# Designing a minibinder against phosphopantetheine adenylyltransferase

Our target was phosphopantetheine adenylyltransferase from Macrococcus caseolyticus, an enzyme of coenzyme A biosynthesis. The site combined a helical surface, bearing both hydrophobic and charged side chains, with neighboring strands and largely polar loops.

Target sequence: MKNIAVIPGSFDPITLGHLDIIKRSAGLFDVVHVSVLNNASKQGFFTIEERIEMISEAVKDIPNVEVEYFQGLLVDYCNKVGAKQIVRGLRAVSDFEYEMQLTSMNKKLDDDLETLYMMTNNQYSFISSSMTKDVAKYGGDVSSIVPPNVELALKQKYAEINRRP

The starting design, a helical minibinder of 94 residues: MSLREELYKKLSEIVEEFREFVKENPDLIKDEELAIEIVPILYYSYKKLIDEYGEEVKDDERVKELLEERRELIKEIAENKGEDFDEVIKFLEN

Predicted complex (target, then binder):
């Protein structure tokens, strides 16, 4: 029986912190689904299609990673793809408290689904998609916090935003 | 316990845990990453209940009360993020 995991997130955009968790998970599971949550009422910084493309490029050399998006309950998506594990990264102890509440809510919906927490490597512990966008917004160097294709996409997106009619 | 009572219990526990989460973490509700994971749980849990136990559950007064409470919690999150509650609901319904 294949051991299948889901790594959910907004990935707006994917960072090196995310990629670290994806790579480590790909070494532990037969198949890893990197799955973009399409549950926000407002469009994110990147479109769902842009995020899928960026993730797919970042993981192209990892053969057992699938990249998808979904709307709705994470537990229903996991059942659809045959996954029995959710993998989430943890950056700090404060993240753990509300992550536990999230896990508890999901567990009530599907008791057979397990959530595994993987501690973020220290070199990525301060990286988030929000911080990455802030650094890029002000012209900062993001090459050490996102994959190269994401660095280019950020520069292009802010060039477009800063252009006046 | 009947399947109806079991699902009502699960939904009730989710709403209660969510209420405590909002109460204990008012600044974290503004986090876009967290909102996109929590609000779907709160909203779509009702659809999961209906799919498993049939449409008669929607007429149960206890379920109606939980749905209103769910609605108020989603509204509180939307307002804390500066979002229009009606737009959030319309997105979730599609």
């Amino acid at each position: 029986m294949k051991n299948i995991a889901v790594i959910p997130g907004s990935f707006d955009p994917i960072t090196l912190g995310h990629l670290d968790i994806i790579k480590r998970s790909a070494g532990l599971f037969d198949v890893v689904h990197v799955s973009v949550l399409n549950n926000a009422s407002k469009q994110g910084f990147f479109t769902i299609e842009e995020r899928i493309e960026m993730i797919s490029e970042a993981v192209k050399d990892i053969p057992n990673v699938e990249v998808e998006y979904f709307q709705g309950l994470l537990v229903d998506y996991c059942n659809k793809v045959g996954a029995k594990q959710i993998v989430r990264g943890l950056r700090a102890v404060s993240d753990f408290e509300y992550e536990m509440q999230l896990t508890s809510m999901n567990k009530k919906l599907d008791d057979d689904l397990e959530t595994l927490y993987m501690m973020t490597n220290n070199q990525y512990s301060f990286i988030s998609s929000s911080m990455t966008k802030d650094v890029a917004k002000y012209g900062g160097d993001v090459s050490s916090i996102v994959p190269p294709n994401v660095e280019l996409a950020l520069k292009q997106k802010y060039a477009e935003i800063n252009r006046r009619p | 316990m009947s399947l109806r009572e079991e699902l009502y219990k699960k939904l009730s526990e989710i709403v209660e845990e969510f209420r405590e989460f909002v109460k204990e973490n008012p600044d974290l509700i503004k986090d876009e990453e967290l909102a996109i994971e929590i609000v779907p749980i709160l909203y779509y849990s009702y659809k999961k209940l209906i799919d498993e136990y049939g449409e008669e559950v929607k007429d149960d007064e206890r379920v109606k009360e939980l749905l209103e409470e769910r609605r108020e919690l989603i509204k509180e999150i939307a307002e804390n993020k500066g979002e229009d509650f009606d737009e959030v609901i319309k997105f979730l319904e599609n």

Every structure and effect here was computed: a prediction, not an assay, decided each outcome. Each variant was compared with the parent sequence, meaning the best design up to that point.

## 1. Glu24→Lys

Here Glu24→Lys raised predicted binding. On the binder's first helix, the glutamate had only grazed target Gln101, and the lysine lay just within reach of target Glu97. Removing a negative charge near that acidic residue plausibly helped. Lys24 was carried forward.

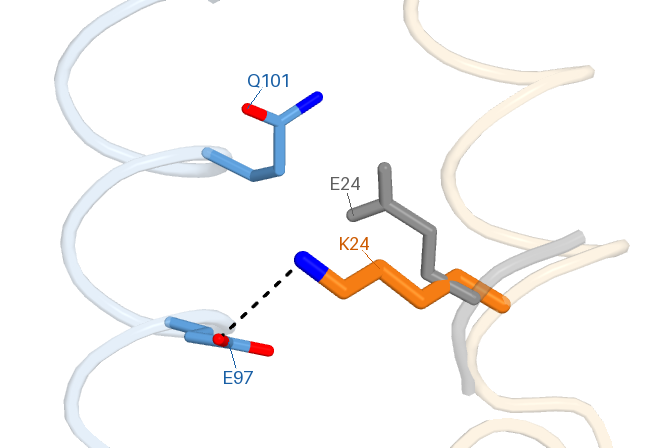
Glu24→Lys, with the old side chain in gray, the new one in orange, and target Glu97 and Gln101 in blue. Each close-up shows one of several predicted models, with close polar atoms joined by dashes; the text goes by what most predictions agree on, which may be fewer bonds.

## 2. Leu34→Val

With Leu34→Val, the binder's modelled hold on the target became tighter. From helix 3, both side chains rested against target Tyr98, so the smaller one may simply have let the surfaces settle better. Farther along, binder Lys48 picked up target Val75 and Leu109. Val34 joined the parent sequence.

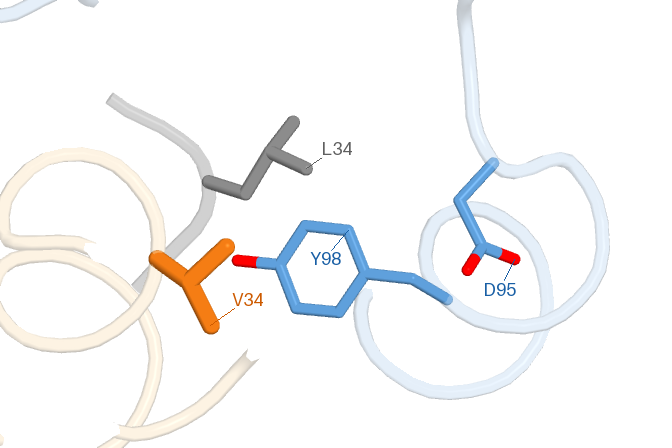
Leu34→Val beside target Asp95 and Tyr98.

## 3. Ser45→Tyr

The computed binding call for Ser45→Tyr was a large loss. This helix 3 position met target Leu109 either way, but binder Ile41 lost target Met105 and binder Lys48 lost target Leu73. The ring was probably too bulky for the space and displaced its neighbors. Ser45 stayed.

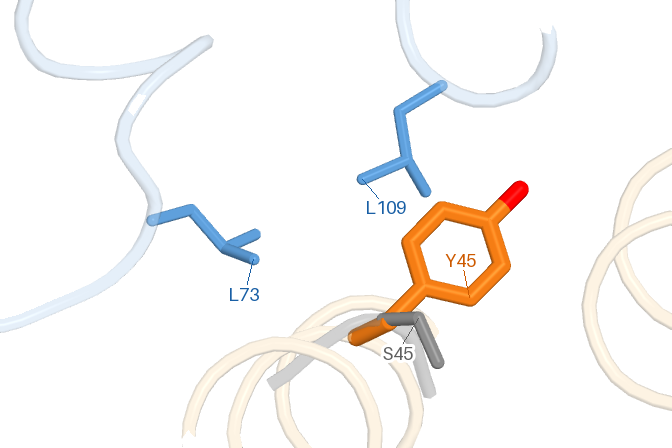
Ser45→Tyr with target Leu73 and Leu109.

## 4. Ile41→Ser + Glu65→Lys + Ile74→Leu

Here Ile41→Ser + Glu65→Lys + Ile74→Leu lowered predicted binding. Binder positions 65 and 74, in helix 5, made no lasting contact with the target. In helix 3, serine still met target Met105, but offered far less hydrophobic surface than isoleucine. That made it the likeliest cause, though it was never tested alone. All three were dropped.

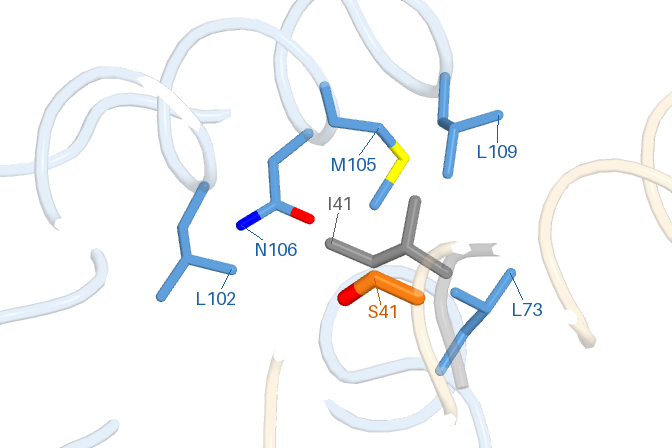
Ile41→Ser among target Leu73, Leu102, Met105, Asn106 and Leu109.

## 5. Pro40→Glu

Pro40→Glu left the modelled hold neither tighter nor looser. In helix 3, glutamate kept proline's contact with target Asn39 and added a hydrogen bond to the backbone of target Ala40. Contacts along binder helix 1 shifted too, perhaps offsetting it. The parent sequence stood.

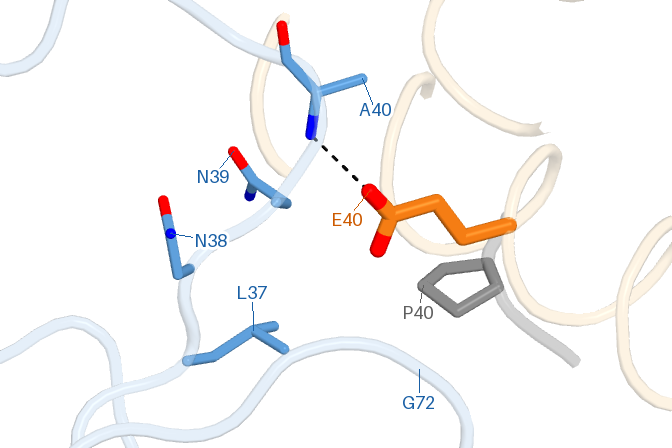
Pro40→Glu near target Leu37, Asn38, Asn39, Ala40 and Gly72.

## 6. Ile14→Tyr

For Ile14→Tyr, the binding prediction was a loss. The helix 1 isoleucine had leaned on target Lys108 and Leu109. Tyrosine kept both and hydrogen-bonded to the target backbone at Met105 and Leu109, but binder Glu13 and Glu17 each gave up an interaction. Fitting the ring may have cost more than its bonds returned, and Ile14 remained.

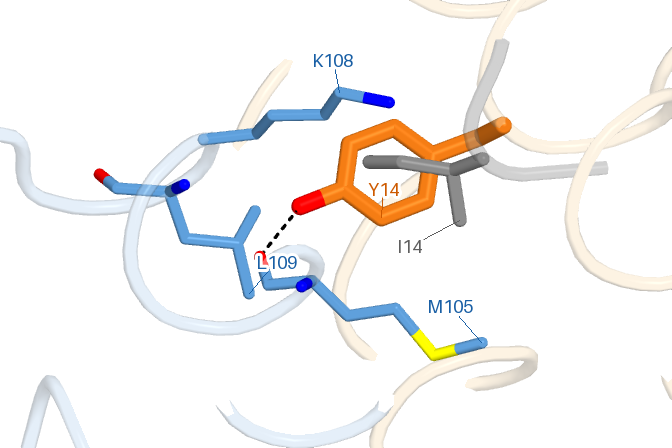
Ile14→Tyr against target Met105, Lys108 and Leu109.

## 7. Phe21→Met + Ile36→Trp + Lys81→Gln

Here Phe21→Met + Ile36→Trp + Lys81→Gln raised expected binding. In helix 1, methionine preserved the packing against target Tyr98 and Gln101. In helix 3, tryptophan touched only target Ala40, whereas isoleucine had also reached Ser10, Leu37 and Asn39. Binder position 81 stayed off the interface, though nearby Glu83 gained a hydrogen bond to target Ser41. These contacts did not clearly explain the gain, and no single substitution could claim it. All three were carried forward.

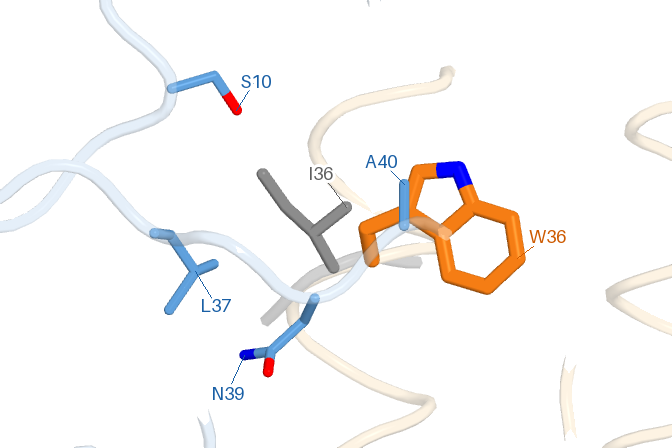
Ile36→Trp with target Ser10, Leu37, Asn39 and Ala40.

## 8. Gln81→Tyr

After Gln81→Tyr, the modelled hold was looser. Glutamine had no stable partner on the target, while tyrosine reached from helix 5 to brush target Lys42. Elsewhere, binder Phe18 and Phe91 lost their packing against target Met105 and Gln71, respectively, suggesting an indirect cost. Gln81 was retained.

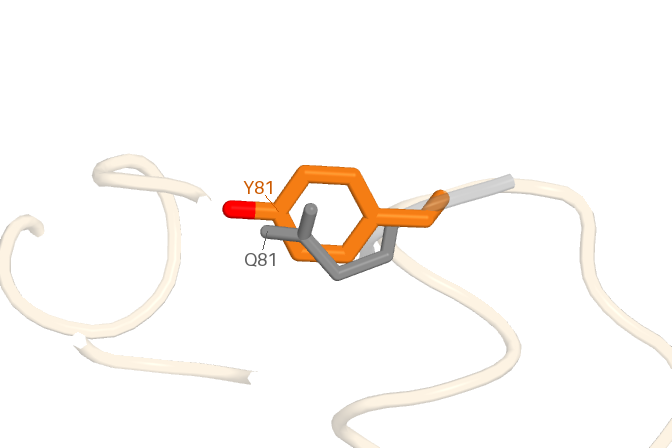
Gln81→Tyr, with no target residue near enough to be drawn.

## 9. Lys24→Leu

The computed binding call for Lys24→Leu was no change. In this parent sequence the lysine formed a salt bridge with target Glu97, whereas leucine only skimmed Glu97 and Gln101. Think back to the first variant: its gain probably owed more to removing glutamate than to adding a positive charge. Lys24 stayed.

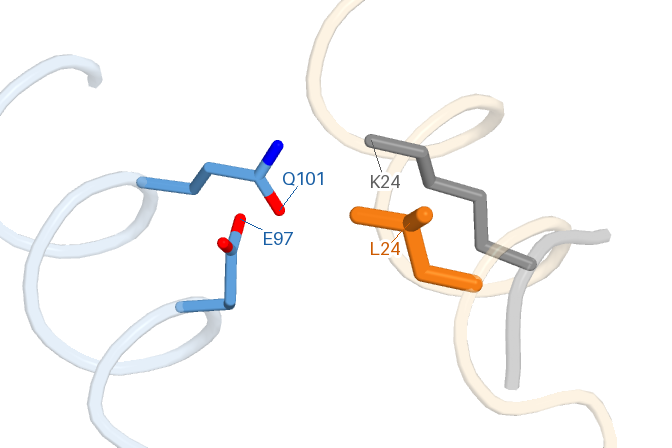
Lys24→Leu facing target Glu97 and Gln101.

## 10. Lys10→Trp + Glu13→Tyr + Pro40→Val

Here Lys10→Trp + Glu13→Tyr + Pro40→Val lowered predicted binding. In helix 1, position 10 only grazed target Lys108 before and after. Tyr13 hydrogen-bonded to target Ser104 and lay against Met105 and Lys108, but the salt bridges from binder Glu13 and Glu17 to that lysine disappeared. Position 40 traded target Asn39 for Gly72 and Leu73. Lost charge pairing was a plausible cause, though not an isolated one, and the set was dropped.

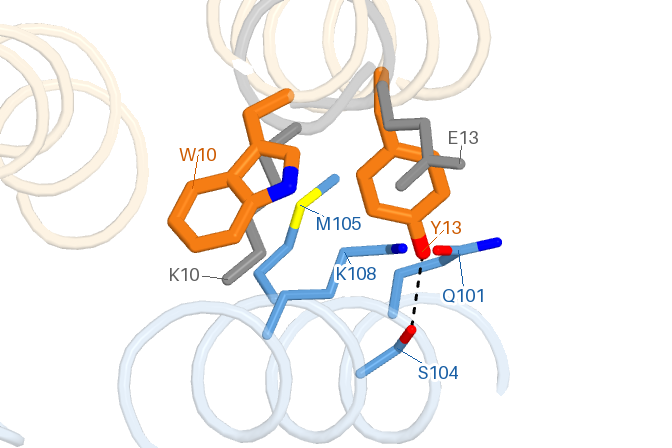
Glu13→Tyr + Lys10→Trp near target Gln101, Ser104, Met105 and Lys108.

## 11. Val88→His

With Val88→His, the expected hold was about the same. The helix 6 valine had brushed target Ser41, and histidine extended that faint contact to Asn39 and Ala40. The position seemed too peripheral for this swap to matter, and Val88 remained.

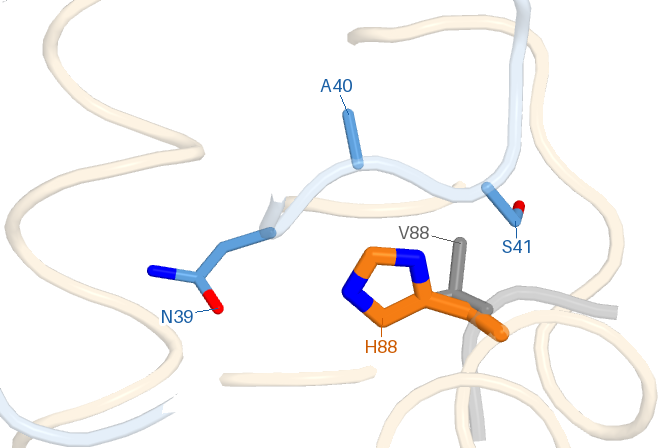
Val88→His beside target Asn39, Ala40 and Ser41.

## 12. Leu28→Asn + Trp36→Ile + Ile41→Gln

The binding prediction for Leu28→Asn + Trp36→Ile + Ile41→Gln was a loss. Asn28, in helix 2, replaced light contact with target Asp95 and Tyr98 with a hydrogen bond to Asp95. Ile36 regained target Leu37 and Asn39. Gln41 hydrogen-bonded to target Asn106, where isoleucine had also sat loosely among Leu73, Leu102 and Leu109. Again a polar residue at binder position 41 accompanied a loss, perhaps because its surroundings were oily, but the other substitutions could have contributed. None was kept.

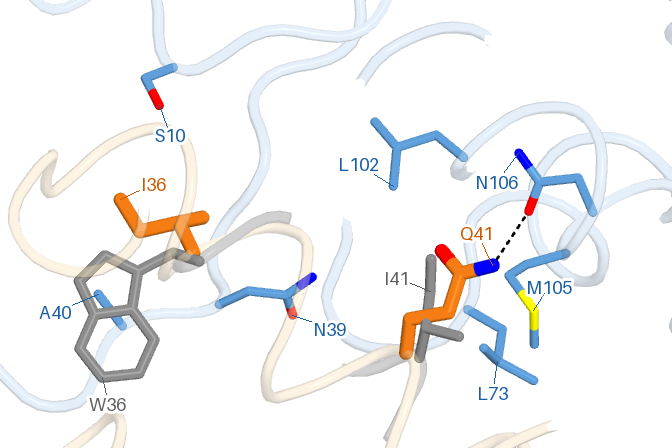
Trp36→Ile + Ile41→Gln with target Ser10, Asn39, Ala40, Leu73, Leu102, Met105 and Asn106.

## 13. Pro40→Asn

Here Pro40→Asn raised predicted binding. Proline had rested on target Asn39, while asparagine hydrogen-bonded to the backbone of target Gly72. Binder Trp36 took up the Asn39 contact, and binder Asn25 bonded to target Asp95. A short, neutral, polar side chain apparently suited this loop backbone, where the longer, charged glutamate had brought no benefit. Asn40 entered the parent sequence.

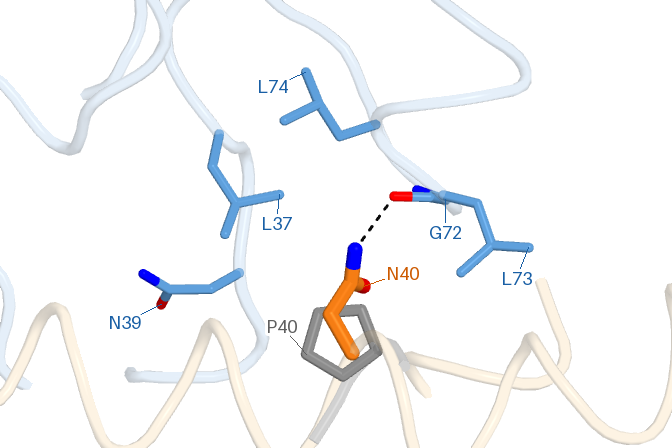
Pro40→Asn among target Leu37, Asn39, Gly72, Leu73 and Leu74.

## 14. Asn40→Thr

Asn40→Thr made the modelled hold neither tighter nor looser. Threonine sat against target Gly72 without asparagine's hydrogen bond. So that bond looked dispensable, and a compact polar residue near Gly72 may have been enough. Asn40 stayed.

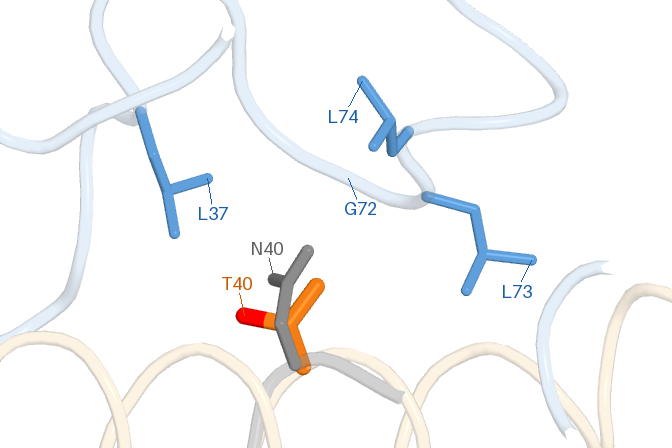
Asn40→Thr near target Leu37, Gly72, Leu73 and Leu74.

## 15. Trp36→Leu + Tyr44→Leu + Glu83→Tyr

The computed binding call for Trp36→Leu + Tyr44→Leu + Glu83→Tyr was no change. Leu36 kept target Asn39 and Ser41 but lost Ala40. Leu44, also in helix 3, still covered target Gly72 and Leu73, without the hydrogen bond to Gln71. From a binder loop, Tyr83 maintained packing against target Ser41 and Lys42 and the bond to the Lys42 backbone, but lost the hydrogen bonds to Ser41 and Gln43. The surviving packing may have sufficed, or opposing effects may have cancelled. The parent sequence stood.

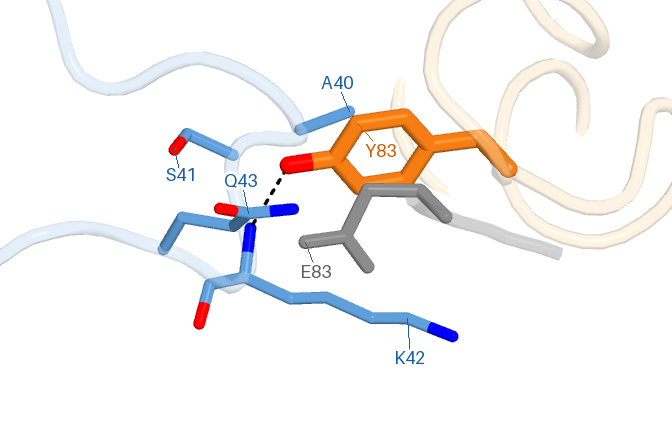
Glu83→Tyr beside target Ala40, Ser41, Lys42 and Gln43.

## What this target wanted

The best design was variant 13, predicted to bind far better than the start. It carried Phe21→Met + Glu24→Lys + Leu34→Val + Ile36→Trp + Pro40→Asn + Lys81→Gln.

Final sequence: MSLREELYKKLSEIVEEFREMVKKNPDLIKDEEVAWEIVNILYYSYKKLIDEYGEEVKDDERVKELLEERRELIKEIAENQGEDFDEVIKFLEN

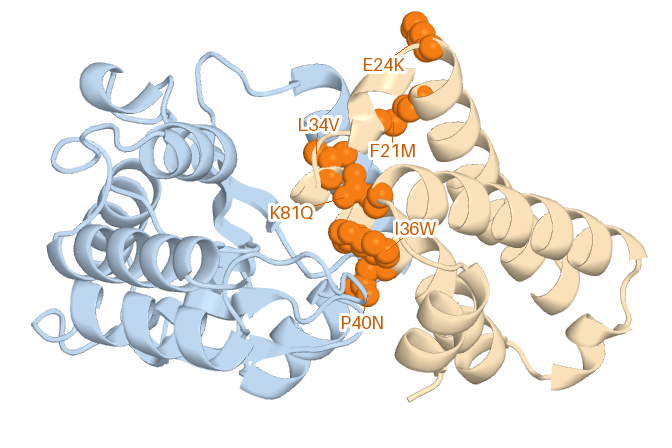
The whole final complex, with the target pale blue, the binder pale orange, and side chains that differ from the start as orange spheres.

So what did the predictions favor? First, a hydrophobic face against the target's helical surface. Binder Ile14, Phe18, Ile41 and Leu49 covered the patch formed by target Met105 and Leu109, while binder Met21, Leu28, Val34 and Ile38 gathered around target Tyr98, with valine preferred to leucine at 34.

Second, they favored compatible charges around that face. Binder Glu13, Lys24, Glu37, Lys48 and Glu87 paired with target Lys108, Glu97, Arg88, Asp76 and Lys42, respectively, although leucine served about as well at 24.

Third, at the target's loops, they favored a compact polar residue, asparagine or threonine, at binder position 40. Binder Trp36, Tyr44, Glu83 and Phe91 supplied much of the packing there, and the first three tolerated joint replacement.

The predictions argued against glutamate at binder position 24 and against tyrosine at 14, 81 and especially 45. Less certainly, since those substitutions came in groups, they disfavored a polar residue at 41 and the loss of Glu13. An added hydrogen bond was no reliable sign of a better design.